Side-chain substitutions in a nanobody against a mycolicibacterial DUF4031 protein

The target was a DUF4031 domain-containing protein from Mycolicibacterium, possibly a single domain of it. The starting nanobody was modelled against a site where hydrophobic and aromatic residues lay beside charged ones. All structures and outcomes came from prediction, and none was measured experimentally. Residues are numbered sequentially along each chain, not by an antibody scheme.

Target: MTVYVDDMRLPVRTGQHEVHWSQLLADSEIELHVFAARLGLGRHSARELESPIAHYEVNETMRRKALAAGAVAIGYLSPERAELIRRRRAATHVPVDSRVAAAIARTRSVDAQTG

Starting nanobody: QVQLVESGGGLVQAGGSLRLSCAASGSTSSIILMGWYRQAPGKERELVAAIMVDGRTNYADSVKGRFTISRDNAKNTVYLQMNSLKPEDTAVYYCNFESYPRFRDRLEYIIYWGKGTPVTVSS

Co-folded model of the target and the binder:
């Protein structure tokens, strides 16, 4: 359970149409990109990369696809979402000014494959 | 640039009430969420209450029934009415605004934090 889709549903007008945007998030940015690729989401939909709030924008149709593909529904106002962002913030600010710190950062990725 | 200014904190006896305010300066037409967090000494910052632009609200279980979040769209201000205060409500309270402004041809997601306002509830 490492990928989440929220219920922000921000209404944005595009010409005569209104789209409701929500956010696709994950425990790590690597997991986010892998999951988004499985849904057919391009990187043009990604926002705030390399930050605690890195996400993809999803409309209502893609939100349903994400849920069907195993994303966990998370409330935009939920404490679980706030905690996710807090954990991402702590991981994003980990110092990498040494080889040990850099090696630790690589091994903390859930998608990392090391032999 | 948006700056958030909290006010209304202070010292109050248990059972009392306080009303916190947080006003945004600058352009705020793209604000989608306003909220309050708190951090007690030795504890992690936790959500207290939040309100979205569409009126949806959420409260921490520990404050439900005692605290009420509201907003004044004309003033770009969020309020937290805190009733039946308890010593465990003692913390620094931070307001938080989330915005989704359009810059050029894309939306940007921006989070603003206030400096915090201390609340002390004496027994």

Each trial altered the nanobody and was compared with the baseline, the best design up to that point.

The first trial, L33→F in CDR1 with Y100→F in CDR3, was predicted to weaken binding. L33 had rested on target Y76 and L77, while Y100 lay against target M8, L10 and E57 and hydrogen-bonded to H55 and E57. No reliable pose emerged, perhaps because of added bulk at 33 or the missing hydroxyl at 100.

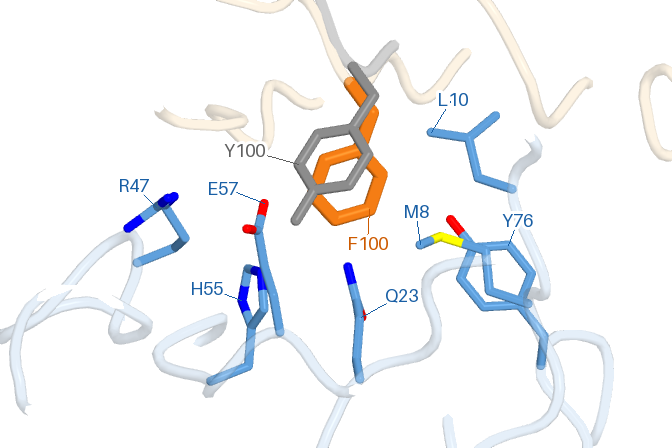
Y100→F laid onto the baseline pose near target M8, L10, H55 and E57, with the old side chain gray, the new orange and target residues blue. Only one of the repeated predictions is pictured each time, with dashes for its possible hydrogen bonds; some don't hold up in repeat predictions, and the text doesn't count them.

Pairing N58→H in CDR2 with Y100→R scored below the baseline. N58 had touched target L77 and hydrogen-bonded to its backbone. Histidine may have fitted less well, or arginine may have replaced the ring poorly beside target M8 and L10, but the placement was uncertain.

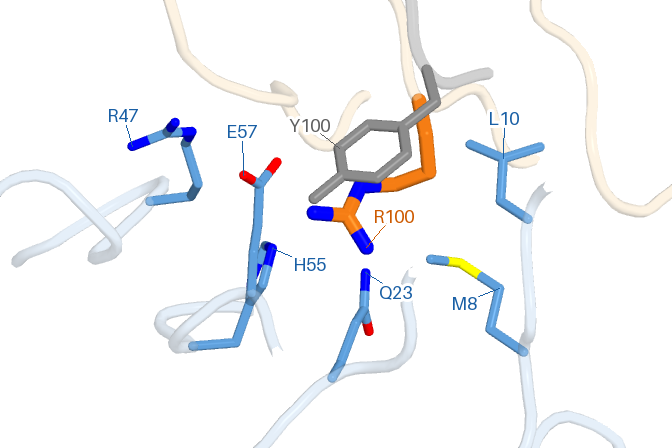
Y100→R on the baseline pose, near target M8, L10 and E57.

R106→L and L107→I, both in CDR3, were expected to hurt. Nanobody R106 had leaned on target R47 despite their shared charge, and L107 had contacted target V12 and W21, its backbone bonding to R47. Any relief of repulsion was apparently insufficient, and no dependable pose resulted.

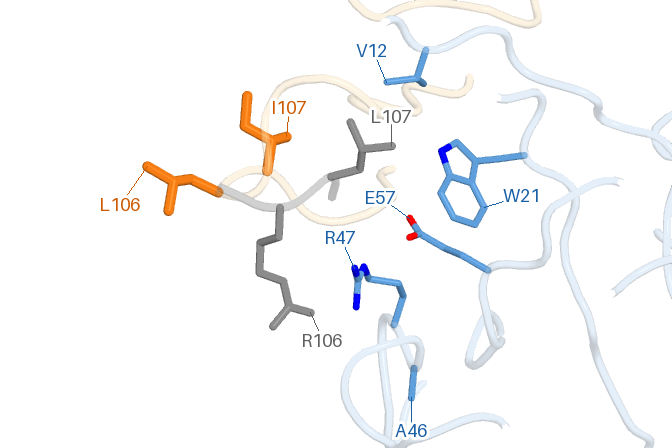
R106→L and L107→I on the baseline pose, near target V12, W21 and R47.

The combination of R56→Q in CDR2 and Y109→R in CDR3 was inferior by the score. R56 had formed a salt bridge with target D7 and hydrogen bonds to the D7 and M8 backbone. Y109 had lain on target I53 and H55 and bonded to Y76. The pose was unresolved, although neutral glutamine could not have kept the salt bridge.

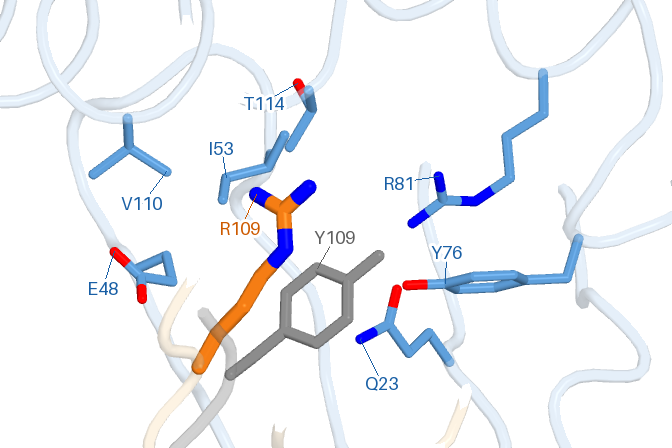
Y109→R with target E48, I53 and Y76.

Introducing E98→L in CDR3 alongside Y109→V was expected to reduce affinity. Both original side chains had hydrogen-bonded to target Y76, which neither replacement could do. That loss may explain why the model could not place the variant reliably.

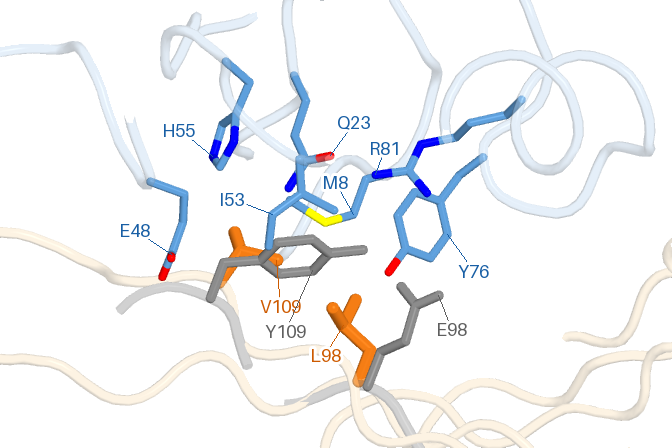
E98→L and Y109→V with target I53, H55 and Y76.

L33→S with R56→D was predicted to weaken binding. Serine offered little nonpolar surface to target Y76 and L77, and aspartate put a negative charge where arginine had paired with target D7. Either could have been responsible, as the pose remained uncertain.

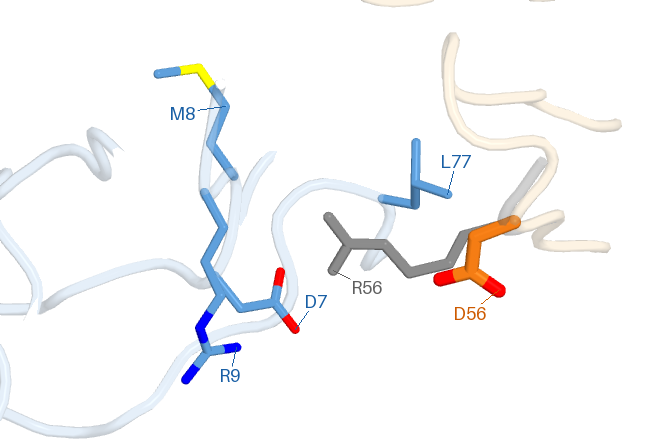
R56→D on the baseline pose, near target D7, M8 and R9.

L33→I and Y109→F together scored about level with the baseline. These conservative substitutions kept a hydrophobic side chain at 33 and a ring at 109, suggesting that the hydroxyl bond from Y109 to target Y76 was dispensable. Again there was no trustworthy pose to confirm this.

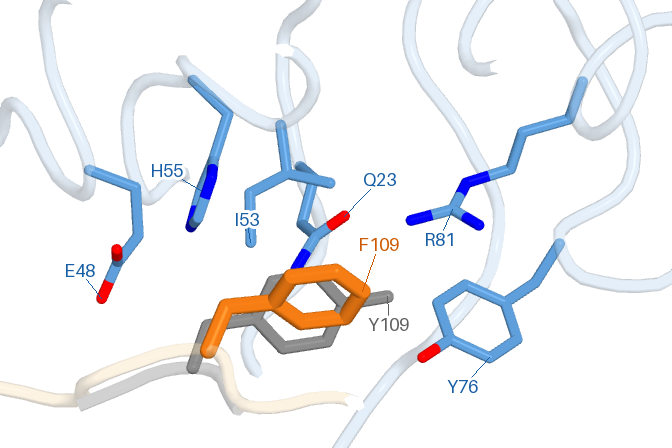
Y109→F on the baseline pose, near target I53, H55 and Y76.

Y100→N with R102→K in CDR3 was expected to hurt. R102 had only grazed target V12, so losing the ring that covered target M8 and L10 seemed the likelier cause, though no secure pose was obtained.

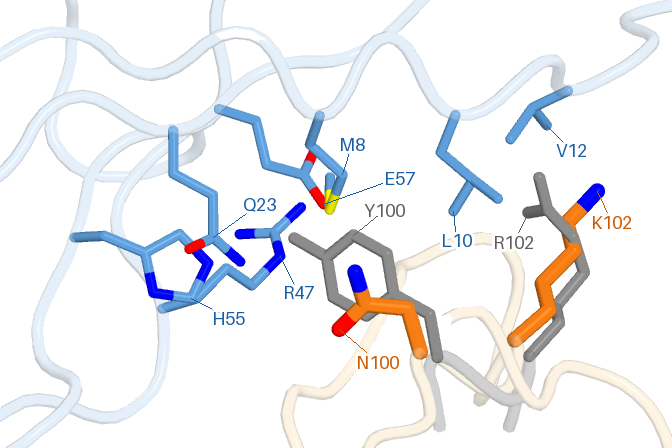
Y100→N and R102→K on the baseline pose, near target M8, L10 and V12.

The pair R102→Y and Y109→V scored below the baseline, with its placement undetermined. Valine could hardly have matched the reach of tyrosine across target I53 and H55, but the new ring at 102, formerly at the edge of target V12, might also have contributed.

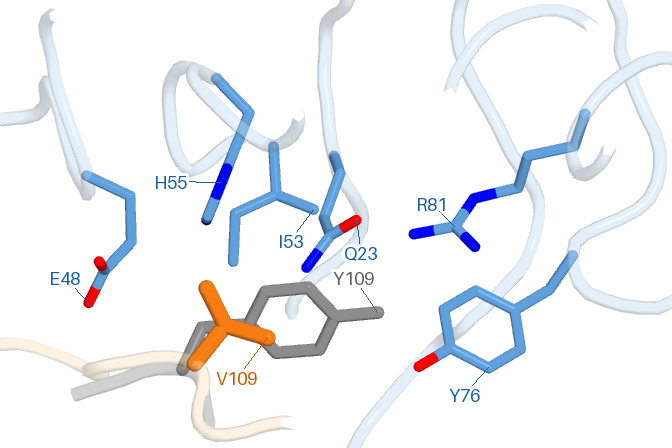
Y109→V on the baseline pose, near target I53, H55 and Y76.

L33→V with I111→E in CDR3 was predicted to strengthen binding greatly and became the baseline. The pose shifted, with V33 still against target Y76 and L77. Whereas I111 had touched target I53, E111 met target S98 and hydrogen-bonded to the backbone of A102, in a helix. Nanobody A50 gained contact with target L77, and Y100 exchanged its bond to target E57 for one to Q23. L107 lost its backbone bond to target R47, and Y109 left target H55. Glutamate may have anchored the helix, but the smaller valine could also have permitted the shift.

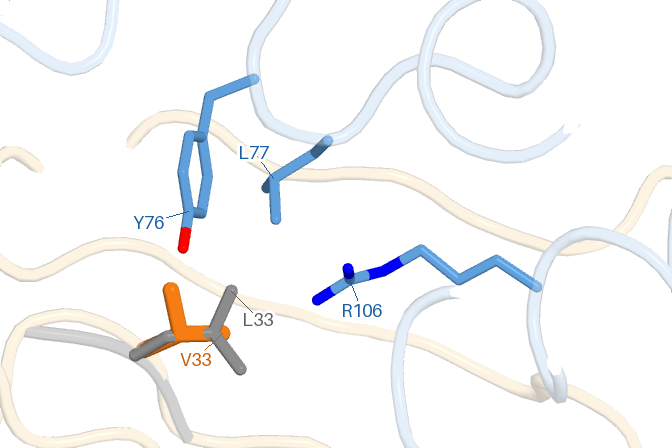
L33→V with target Y76, L77 and R106, the previous nanobody laid onto the variant's pose.

V53→S in CDR2 and I110→D in CDR3 were expected to help, and both were carried forward. Neither position touched the target consistently before or after, although the backbone of neighbouring Y109 gained a hydrogen bond to target R99. The benefit was presumably indirect, perhaps through loop conformation.

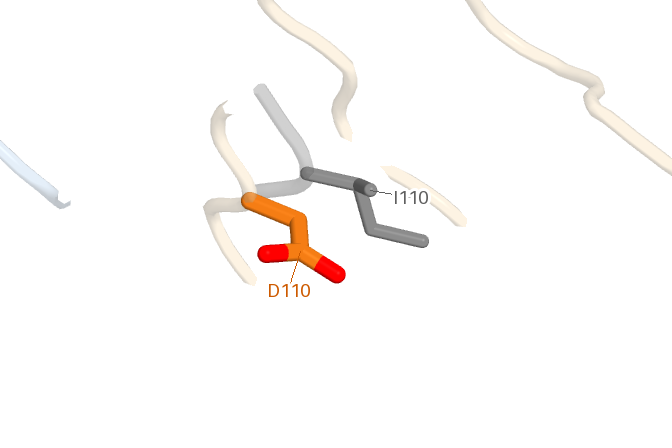
I110→D, with no target residue close enough to be drawn.

Making M52→I and N58→V in CDR2 was expected to reduce affinity sharply. M52 had rested on target Y76 and L77, and N58 had bonded to the L77 backbone. Isoleucine lacked methionine's reach and valine lacked the amide, either of which might explain why no reliable pose was found.

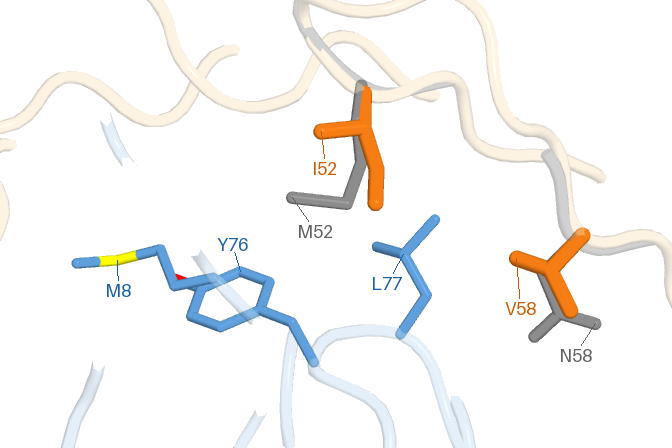
M52→I and N58→V on the baseline pose, near target M8, Y76 and L77.

T57→P in CDR2 with E98→G was far inferior by the score, and its pose was uncertain. T57 had only brushed target L77, but E98 now linked target Y76 and target R106 through a hydrogen bond and a salt bridge. Glycine could supply neither, and proline may also have distorted CDR2.

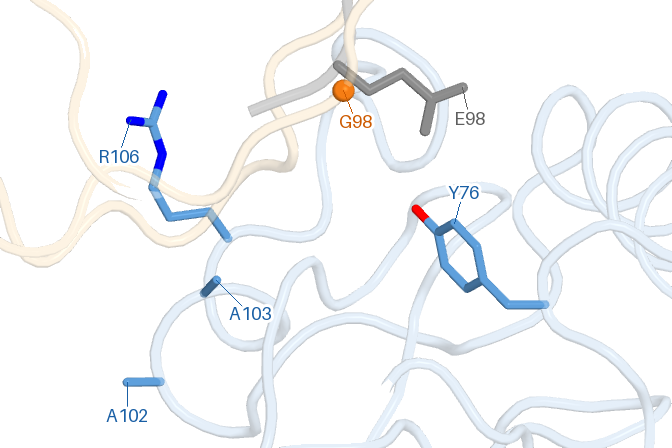
E98→G with target Y76, A102 and R106.

R106→K and Y109→E were predicted to weaken binding greatly. Nanobody R106 had touched target R47, while Y109 had contacted target I53 and R99, hydrogen-bonding to the latter. Neither replacement held a steady contact. In the shifted pose, I32 left target M8 and framework Y37 left target A102 and A105. New contacts from I32 to target Y76 and Y100 to target H55 evidently did not compensate.

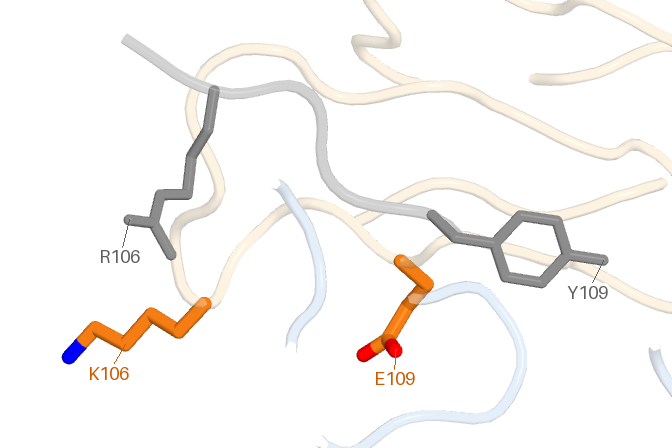
R106→K and Y109→E, the previous nanobody laid onto the variant's pose, with no target residue near enough to draw.

Y100→F with R106→P scored far below the baseline. F100 retained target M8 but lost L10 and the bond to Q23, and P106 no longer engaged target R47. The pose moved, bringing nanobody F103 onto target V12, W21 and E57, while Y37 left the helix and framework L47 lost its backbone bond to target A105. The missing hydroxyl or a proline-constrained loop could have been responsible.

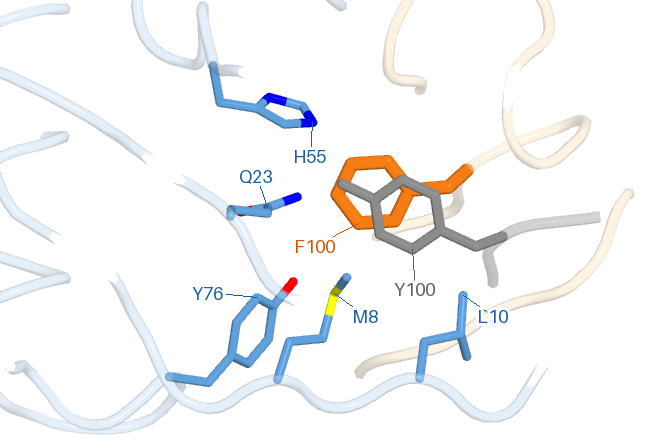
Y100→F with target M8, L10, Q23 and Y76.

I32→F in CDR1 with R102→L was expected to enhance affinity, and the pair was retained. F32 kept the contacts with target M8 and L10 and also reached Y76, suggesting that a larger ring filled this hydrophobic patch better. R102 had skimmed target V12 and T14, whereas L102 made no lasting contact. Y100 gained a bond to target Y76, and Y109 left target I53. The separate contributions were not resolved.

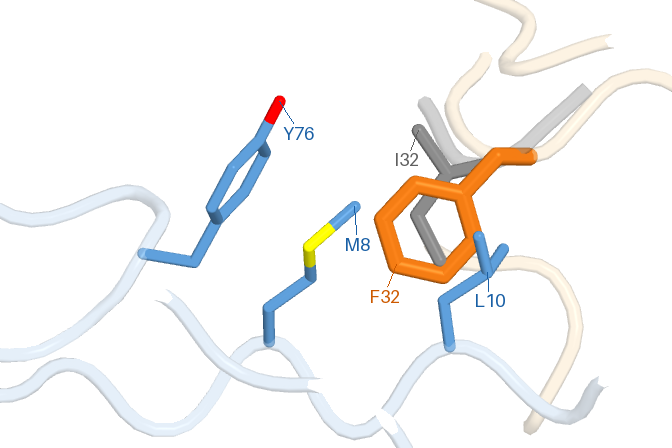
I32→F with target M8, L10 and Y76.

This last variant was the best overall, scoring far above the start with a confidently predicted interface. It carried I32→F, L33→V, V53→S, R102→L, I110→D and I111→E.

Final nanobody: QVQLVESGGGLVQAGGSLRLSCAASGSTSSIFVMGWYRQAPGKERELVAAIMSDGRTNYADSVKGRFTISRDNAKNTVYLQMNSLKPEDTAVYYCNFESYPLFRDRLEYDEYWGKGTPVTVSS

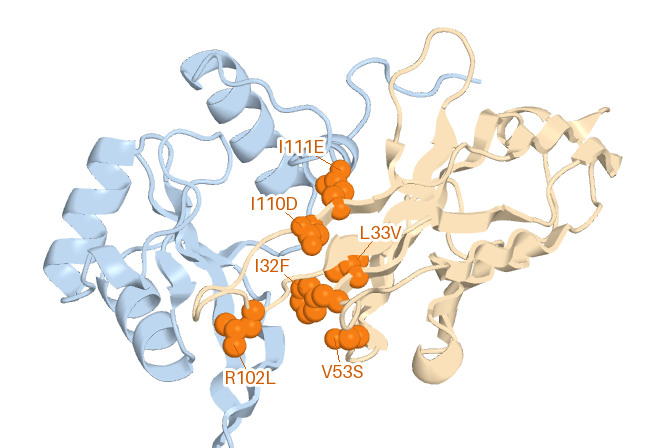
The final complex, with the target pale blue, the nanobody pale orange and side chains differing from the start as orange spheres.

Although every substitution was tested in a pair, the predictions favored a consistent arrangement. The target's M8, L10, Y76 and L77 patch suited aromatic F32 and Y100, flexible M52 and a modest aliphatic residue at 33, while L107 covered target V12 and W21. Polar anchors surrounded this core: R56 at target D7, N58 at the L77 backbone, the Y100 hydroxyl at Q23 and Y76, and E98 at target Y76 and R106. The target helix around A102 accepted glutamate at 111 and framework Y37, L47 and W113, with a ring at 109 against target R99. The predictions disfavored variants that removed these anchors, introduced proline at 57 or 106, put small or charged residues at 109, or replaced nanobody R106, despite its like-charged neighbour on the target.